Researcher: How does an antibody grip a surface where exposed leucine, methionine and proline lie among acidic side chains, which are costly to strip of water? That is the problem posed by this site on a barstar (barnase inhibitor) domain-containing protein from Streptomycetaceae.

The target sequence is: MTSPVDLPELPELPDGGLPGLFEGTVPPGVYRCDSVGPDVLMQADAANWTGAVIDLSDVTDKAEFMNRCATGLELPGWFGHNWDALADSLTDLSWWGETDGYLLMTAGWPGFEQADPKAAATAVNVFTAAVGYWAVRDAPLSVLLG

The starting antibody Fv is: VH: QVQLQESGPGLVKPSETLSLTCTVSGFSILRSFLHWVRQAPGKGLEWLGVIFQYIEAEYNTPFTSRLTISVDTSKNQFSLKLSSVTAADTAVYYCARSKRYYFDHWGQGTLVTVSS VL: EIVLTQSPDFQSVTPKEKVTITCRASQSLGKTLHWYQQKPDQSPKLLIKHASQLDSGIPSRFSGSGSGTDFTLTINSLEAEDAATYYCQQLKKFPVTFGQGTKLEIK

Backbone model:
């Protein structure tokens, strides 16, 4: 509990809430989640959603966070490694192809949040804006921070 | 055109490590569920494991201590290493891609014989 | 582990006959059960996905049905080229499992 800014707490994805995301009974959002693994991603695939994982293991600052986003999201060569570039990329996703929805996951979020609370807060804002962008379009986006 | 192609030595000595590579083309290796499946001569299909991106692979229970699956995106390859092999590991080894819980594409298979 | 049990293990059949192969799962799969054909010295080939959906390019003489624990693959008018081994498969829960196979031979 060392946030330098007053941020709303993120909701937890409840046990069994993953089918609800795909069916539309759980709203798109940014959620905390403990599970990251092939099973979660295969469930997304079965629902015709595209999934991706950002590996935040040992990530302690914004610069490395941006590098891990570029890798995990397969960001194009024009990615500028800054918050505006990430926001633009998350509202594009055209290089991922056609899909019924997007599921973005992180692995190691608690460690990153502890190491750089300001960057983590900014990342949540960027993810939340991207979720809102897709919510009024044909393919929702949800983000699971684990 | 989606393709998967297995490669590696056809003969491996007992107690050594069986090492195979699957080269893929026509799809994104990072956004694909990639599996190894084997078939002993005259026997049925046996699933070995799956990998997605760089996250930890899921292995069939009998193989958890001996099997490593890994991916190399720069070469469009994923690989299998099975340690401490015996004659029981003699089989045709297939790589395959799954989509929506079924295998939509398979490699042609490569026979690996474990023999002195 | 979800065990898939096929019946029969082997069947000798005459062309033009209707052939039925069953697959019973030890736990409910809903419709998440798939069928493959494997000819000698070839890779498995997907026939039917999600119990009843023919894969692209599969002849209409093949059909699938069932849900839950009991599934059926039907070949309505067998052709000589259908001599092969047939497998059911699930990936609803790890580990991925296959049925033991059903070998069809032509009389």
């Amino acid at each position: 509990m060392t946030s330098p800014v007053d941020l709303p707490e993120l909701p937890e994805l409840p046990d069994g809430g993953l089918p609800g995301l795909f069916e539309g009974t759980v709203p798109p959002g940014v959620y905390r989640c403990d599970s990251v693994g092939p099973d979660v991603l295969m469930q997304a695939d079965a629902a015709n959603w595209t999934g991706a994982v950002i590996d935040l293991s040992d990530v302690t600052d914004k610069a490395e966070f941006m590098n891990r986003c570029a890798t995990g999201l397969e960001l194009p060569g024009w990615f500028g490694h800054n918050w505006d570039a990430l926001a633009d990329s998350l509202t594009d996703l055209s290089w991922w192809g056609e899909t019924d929805g997007y599921l973005l996951m992180t692995a190691g979020w608690p460690g990153f949040e502890q190491a750089d609370p300001k960057a983590a807060a900014t990342a949540v804002n960027v993810f939340t804006a991207a979720v809102g962008y897709w919510a009024v379009r044909d393919a929702p986006l949800s983000v699971l921070l684990g | 055109q989606v393709q998967l192609q297995e490669s590696g030595p056809g003969l491996v000595k007992p107690s050594e490590t069986l090492s195979l590579t699957c080269t893929v083309s026509g799809f994104s290796i990072l956004r694909s569920f990639l599996h190894w499946v084997r078939q002993a001569p005259g026997k049925g299909l046996e699933w070995l494991g799956v990998i997605f991106q760089y996250i930890e692979a899921e292995y069939n229970t009998p193989f958890t201590s001996r099997l490593t699956i890994s991916v190399d995106t720069s070469k469009n390859q994923f690989s299998l290493k099975l340690s401490s092999v015996t004659a029981a590991d003699t089989a045709v080894y297939y790589c395959a891609r799954s989509k929506r819980y079924y295998f939509d594409h398979w490699g042609q298979g490569t026979l690996v014989t474990v023999s002195s | 582990e979800i065990v898939l049990t096929q019946s029969p293990d082997f069947q000798s059949v005459t062309p033009k006959e209707k052939v039925t192969i069953t697959c019973r799962a030890s736990q409910s799969l809903g419709k998440t059960l798939h069928w493959y054909q494997q000819k000698p010295d070839q890779s498995p080939k997907l026939l039917i996905k999600h119990a009843s959906q023919l894969d692209s390019g599969i002849p209409s003489r093949f059909s699938g049905s069932g849900s839950g624990t009991d599934f059926t693959l039907t070949i309505n008018s067998l052709e000589a080229e259908d001599a092969a081994t047939y497998y059911c498969q699930q990936l609803k829960k790890f580990p991925v499992t296959f049925g033991q196979g059903t070998k069809l031979e032509i009389k």

Modeller: Every structure and shift in binding here is computed, not measured. Numbering is sequential along each chain, with binder residues marked VH or VL. Each trial is compared with the working design, the best so far.

Researcher: With VH tyrosine 101 to asparagine, in CDR-H3, is binding tightened or loosened?

Modeller: Loosened, by the look of the prediction, so tyrosine stays. Its ring lies against Met42 and Ala46 on a target helix. Small, polar asparagine probably covers that nonpolar patch poorly, though the variant cannot be placed reliably enough to tell.

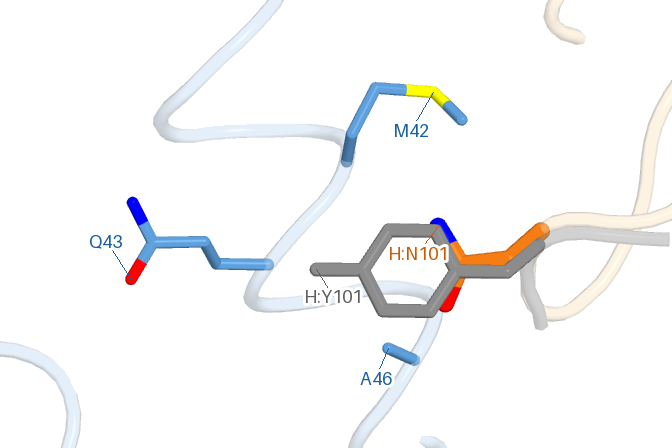
VH tyrosine 101 to asparagine, with the old side chain gray, the new one orange, and target Met42, Gln43 and Ala46 blue. The close-ups each come from a single predicted structure, whose polar contacts are dashed; the description keeps to bonds found in a majority of the models.

Researcher: Might you tell me if VH phenylalanine 52 to threonine, in CDR-H2, makes a weaker binder?

Modeller: Yes, far weaker in the prediction, and the change is dropped. Phenylalanine rests on target Leu41. The variant's pose is uncertain, but threonine plausibly lacks the reach and hydrophobic surface to replace the ring.

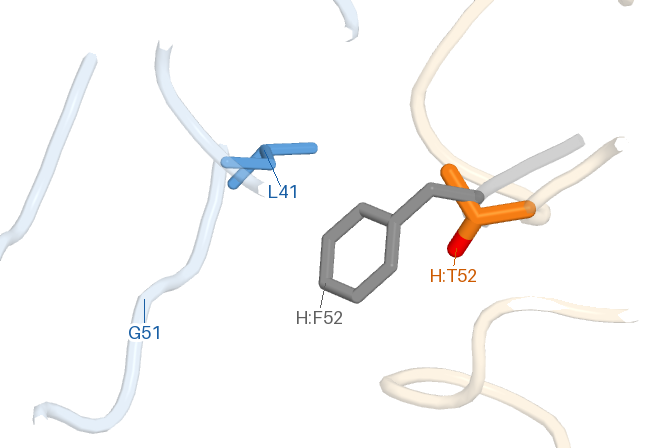
VH phenylalanine 52 to threonine, beside target Leu41 and Gly51.

Researcher: Is the VH phenylalanine 33 to tyrosine variant, in CDR-H1, a stronger binder?

Modeller: No, it is predicted to be far weaker, so phenylalanine remains. The ring meets target Leu41, Met42 and Asp45. An added hydroxyl may crowd that spot or be costly to bury, though there is no dependable pose to confirm either.

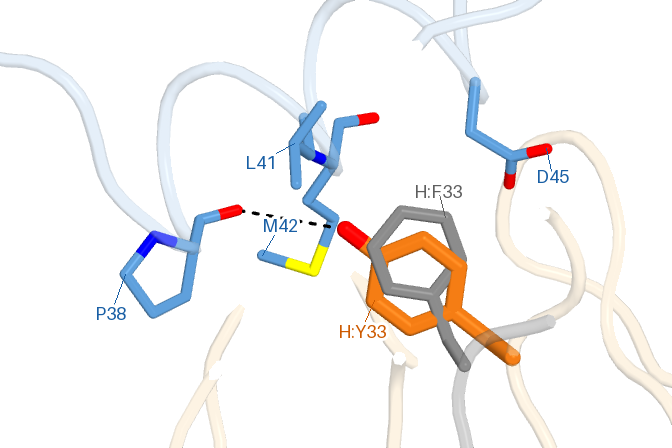
VH phenylalanine 33 to tyrosine, with target Pro38, Leu41, Met42 and Asp45.

Researcher: Does VH phenylalanine 33 to isoleucine tighten or loosen binding?

Modeller: It loosens predicted binding greatly and is rejected. The new contacts are again unresolved. Isoleucine is hydrophobic too, which suggests that fitting against target Leu41, Met42 and Asp45 also takes the ring's size and flat shape.

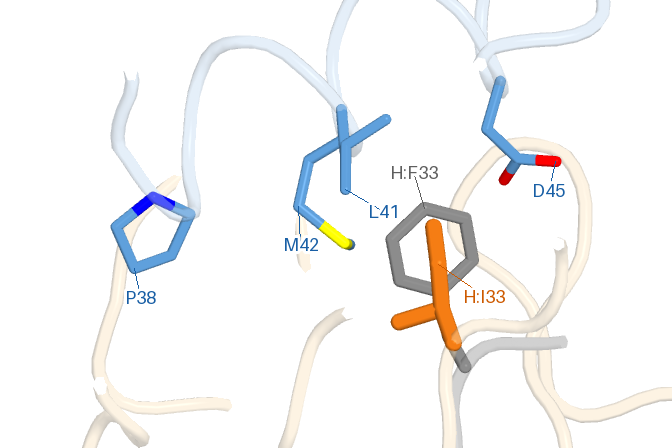
VH phenylalanine 33 to isoleucine, with target Pro38, Leu41, Met42 and Asp45.

Researcher: I wonder whether VH arginine 100 to aspartate, in CDR-H3, weakens the binder.

Modeller: It is predicted to be stronger, in fact, and becomes the working design. Arginine's contact with target Ala46 goes, the backbone hydrogen bond to target Asp45 persists, and neighbouring VH Lys99 gains a salt bridge to Asp45. Adding an acid near an acid might seem unfavorable, but replacing one of two adjacent positive charges may help the lysine settle toward the target.

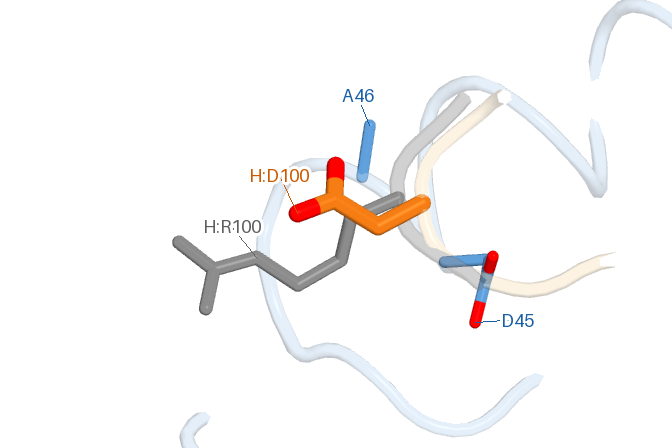
VH arginine 100 to aspartate, near target Asp45 and Ala46.

Researcher: Is the VH glutamine 53 to serine variant, in CDR-H2, a stronger binder?

Modeller: Yes, stronger as modelled, so serine joins VH Asp100 in the working design. Glutamine touches target Val53 and hydrogen-bonds to the backbone of that residue and of target Gly72. Serine keeps only the Val53 packing. Meanwhile VH Phe52 gains contact with target Gly51, and VH Glu58 with target Pro38, while VH Leu30 leaves target Glu74. A shorter side chain may let the loop seat more closely, outweighing the lost hydrogen bonds.

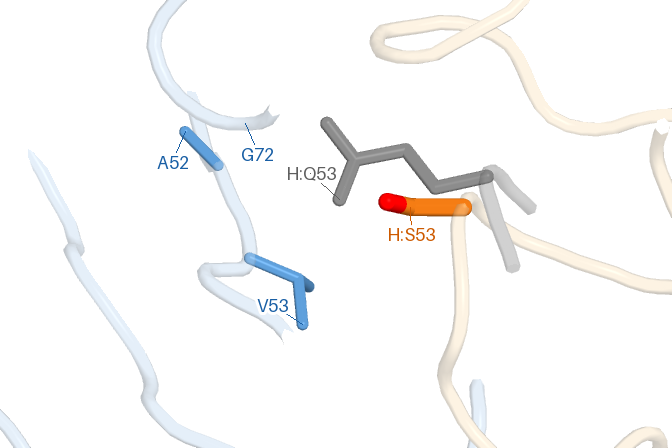
VH glutamine 53 to serine, with target Ala52, Val53 and Gly72.

Researcher: With VL valine 96 to alanine, in CDR-L3, is binding tightened or loosened?

Modeller: Seemingly neither, by the prediction, so valine stays. Neither residue makes lasting contact with the target, so trimming this side chain presumably removes little from the interface.

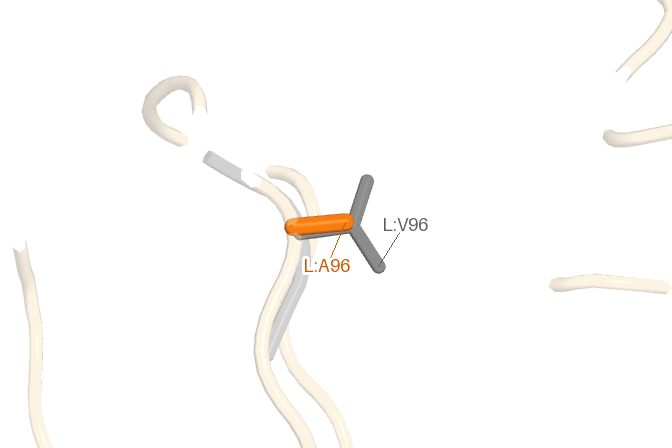
VL valine 96 to alanine, with no target residue close enough to draw.

Researcher: Could you tell me if VH alanine 57 to proline, in CDR-H2, makes the binder weaker?

Modeller: Not weaker, just equivalent in the prediction, and alanine is retained. Neither engages the target consistently. Proline restricts the backbone, which the loop appears to tolerate without benefit.

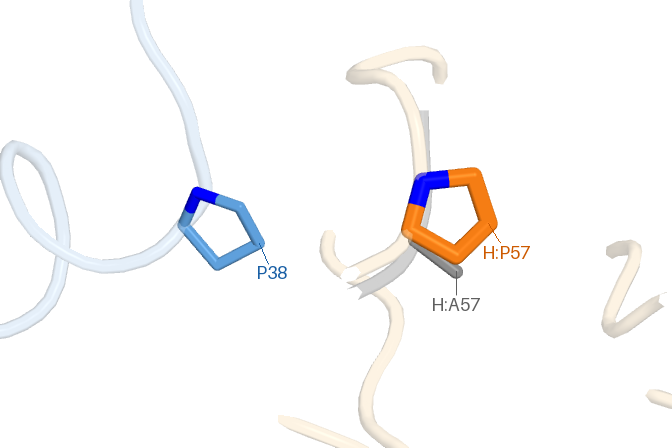
VH alanine 57 to proline, near target Pro38.

Researcher: Does VH arginine 31 to isoleucine, in CDR-H1, give a stronger binder?

Modeller: No, predicted binding is far weaker, so arginine stays. It forms a salt bridge with target Glu74 and leans on target Trp96. Isoleucine still meets Trp96 and adds target Thr50, but cannot pair with a charge, which is the likely cost.

Other contacts shift too. VH Val50 and Glu58 both lose target Pro38, VH Tyr54 trades target Asp55 for Thr71, and VH Leu30 returns to target Glu74.

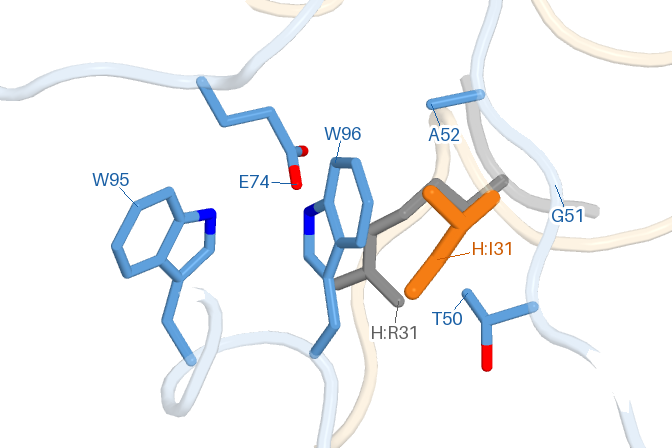
VH arginine 31 to isoleucine, among target residues including Thr50, Glu74 and Trp96.

Researcher: With VH isoleucine 55 to valine, in CDR-H2, is binding tighter or looser?

Modeller: Seemingly neither, as computed, and the working design keeps isoleucine. It nestles among target Gly37, Pro38, Leu41, Val53 and Met105. Valine, one carbon smaller, loses only Met105, so a branched hydrophobic residue covering the rest of the patch appears sufficient.

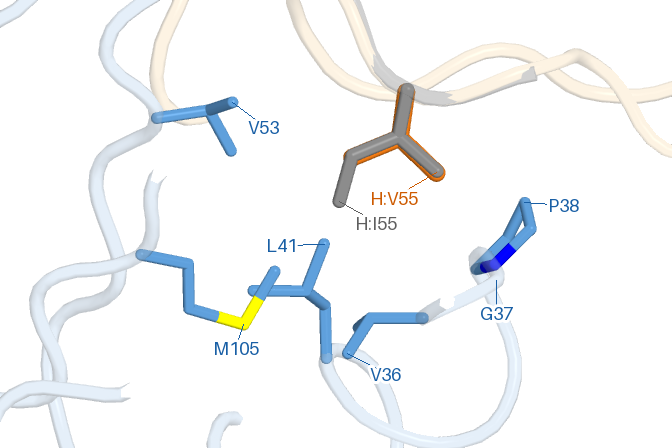
VH isoleucine 55 to valine, with target Val36, Gly37, Pro38, Leu41, Val53 and Met105.

Researcher: I wonder if VL phenylalanine 94 to leucine, in CDR-L3, makes a weaker binder.

Modeller: Not weaker, just comparable in the prediction, so phenylalanine stays. The ring touches target Asp39 and Met42, whereas leucine reaches only Asp39. Other binder side chains also cover Met42, which may make this contact dispensable.

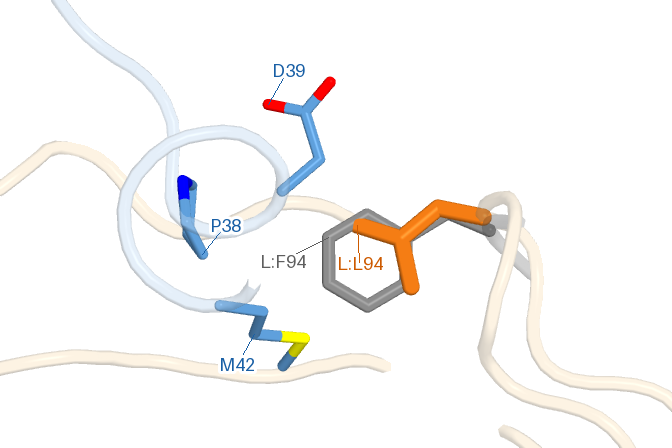
VL phenylalanine 94 to leucine, beside target Pro38, Asp39 and Met42.

Researcher: Is the VH serine 28 to arginine variant, in CDR-H1, a stronger binder?

Modeller: No, it is expected to bind about as well, and is not carried forward. Serine hydrogen-bonds to target Glu74. Arginine lies against that glutamate, forms a salt bridge with it and hydrogen-bonds to the backbone of target Trp95, while VH Arg31 adds packing against Glu74. These richer contacts do not explain the level result. Perhaps immobilizing and dehydrating a long side chain cancels the gain.

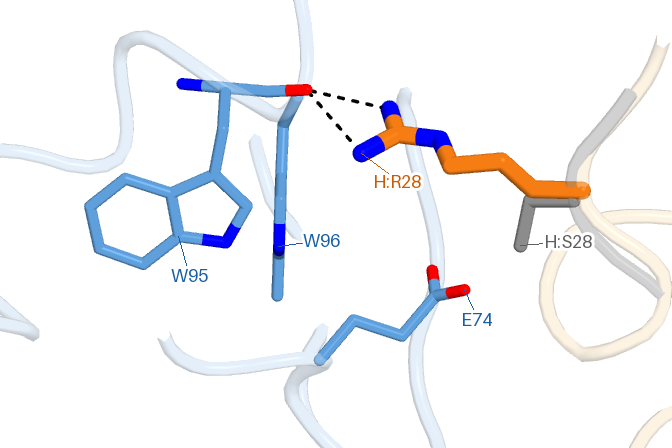
VH serine 28 to arginine, with target Glu74, Trp95 and Trp96.

Researcher: Does VH tyrosine 54 to asparagine, in CDR-H2, tighten or loosen binding?

Modeller: Neither, by the look of the prediction, so tyrosine remains. It rests against target Asp55, which asparagine only grazes. An aromatic ring beside a carboxylate probably contributes little to begin with.

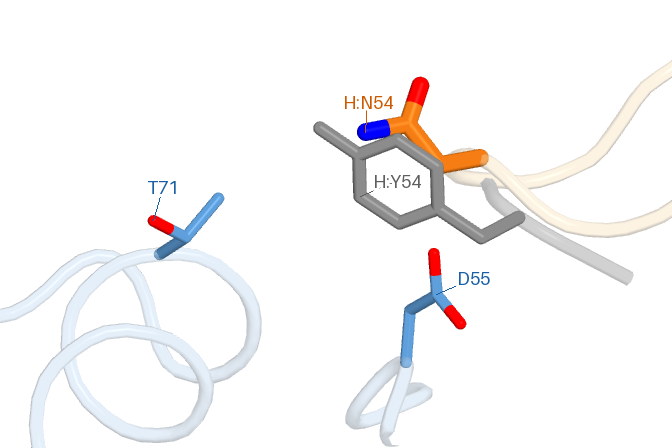
VH tyrosine 54 to asparagine, near target Asp55 and Thr71.

Researcher: Might VH phenylalanine 33 to tyrosine weaken the binder now that it carries VH Ser53 and Asp100?

Modeller: Yes, it is predicted to be weaker, and phenylalanine is kept. This time the contacts are resolved: tyrosine preserves the packing with target Leu41, Met42 and Asp45, and adds a hydrogen bond to the Leu41 backbone. That bond apparently fails to repay the cost of accommodating the hydroxyl and removing its water.

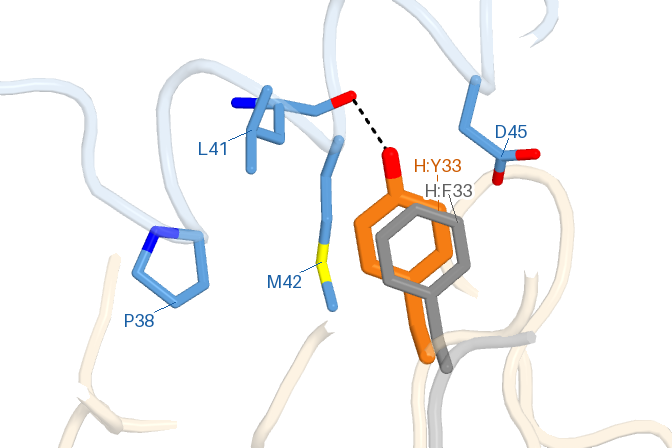
VH phenylalanine 33 to tyrosine, beside target Pro38, Leu41, Met42 and Asp45.

Researcher: Is the VH arginine 31 to lysine variant a stronger binder?

Modeller: No, it binds about as well in the prediction, so arginine stays. Lysine keeps the salt bridge to target Glu74 and the contact with target Trp96, and adds target Thr50. Isoleucine touches that same threonine and tryptophan yet fares far worse, which points to positive charge as the feature that matters.

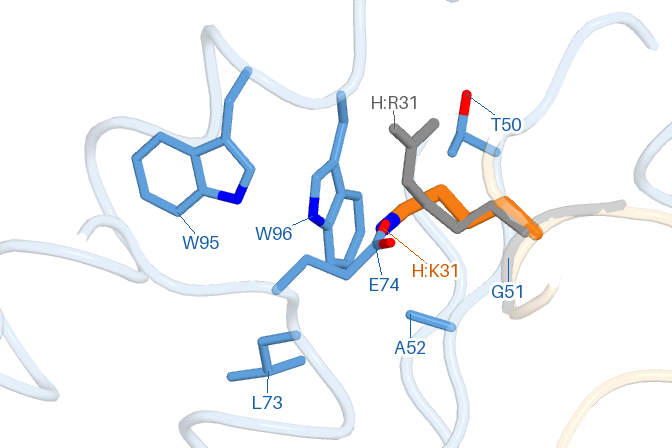
VH arginine 31 to lysine, among target residues including Thr50, Glu74 and Trp96.

Researcher: With VL leucine 91 to valine, in CDR-L3, is binding tightened or loosened?

Modeller: Seemingly neither, as modelled, and leucine is retained. It presses against target Met42, which the shorter valine scarcely reaches. As at VL position 94, easing away from this methionine appears to cost little.

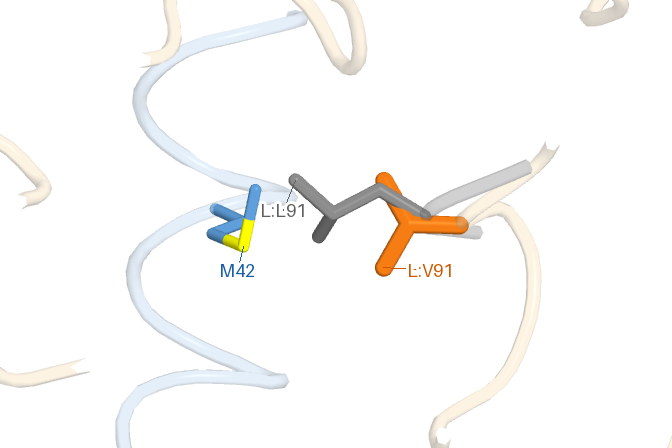
VL leucine 91 to valine, beside target Met42.

Researcher: Could you tell me whether VH serine 53 to valine makes a weaker binder?

Modeller: Not weaker, just equivalent in predicted binding, so serine stays. Serine sits against target Val53, which the new side chain only brushes. VH Phe52 loses target Gly51, while VH Leu30 gains target Glu74 and VH Ile55 gains target Val36. These shifts may offset each other. Since valine matches serine, and serine beats glutamine, shortness seems more important here than polarity.

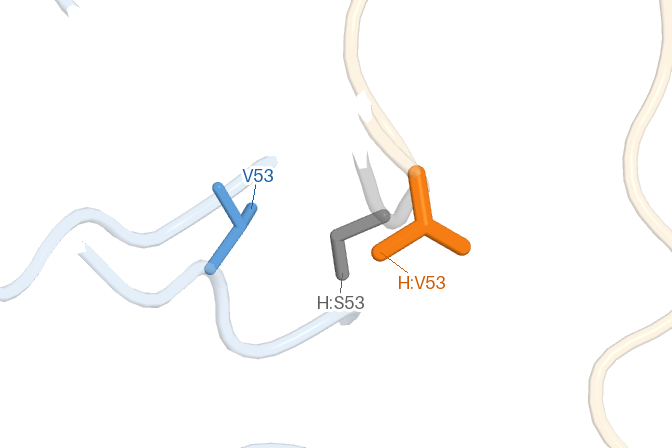
VH serine 53 to valine, beside the target's Val53.

Researcher: Which design comes out best overall?

Modeller: The one combining VH arginine 100 to aspartate with VH glutamine 53 to serine. It is predicted to bind far better than the start, and its interface is modelled with confidence.

Its sequence is: VH: QVQLQESGPGLVKPSETLSLTCTVSGFSILRSFLHWVRQAPGKGLEWLGVIFSYIEAEYNTPFTSRLTISVDTSKNQFSLKLSSVTAADTAVYYCARSKDYYFDHWGQGTLVTVSS VL: EIVLTQSPDFQSVTPKEKVTITCRASQSLGKTLHWYQQKPDQSPKLLIKHASQLDSGIPSRFSGSGSGTDFTLTINSLEAEDAATYYCQQLKKFPVTFGQGTKLEIK

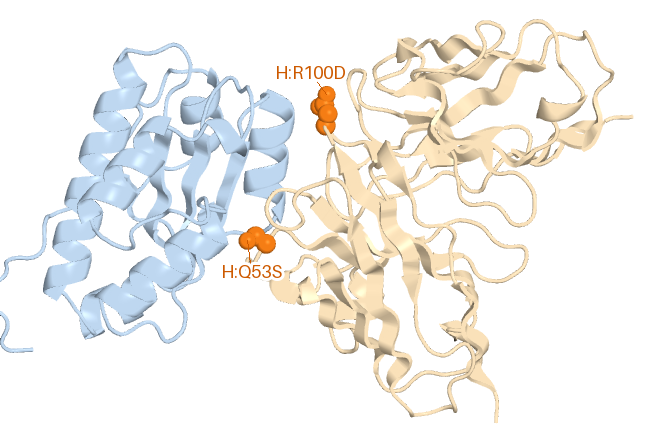
The whole final complex, with the target pale blue, the binder pale orange, and the changed side chains, VH Ser53 and Asp100, as orange spheres.

Researcher: What does this target want from a binder?

Modeller: The predictions favor aromatic cover for the target helix bearing Leu41, Met42 and Ala46, supplied by VH Phe33, Phe52 and Tyr101. Beside it, either isoleucine or valine at VH position 55 suits the patch around target Pro38 and Val53.

They also favor well-placed positive charges: arginine or lysine at VH position 31 for target Glu74, and VH Lys99 for target Asp45, with aspartate preferred over arginine at VH position 100. VH position 53 does best with a short side chain. There is more latitude at VH positions 28, 54 and 57 and VL positions 91, 94 and 96, at least for the single changes tried.

They argue against swapping the rings at VH positions 52 and 101 for small polar residues, putting tyrosine or isoleucine at VH position 33, and removing the charge at VH position 31. An extra hydrogen bond is not enough reason to choose a residue here, since predicted binding can stay level or fall when one is added, and can improve when some are given up.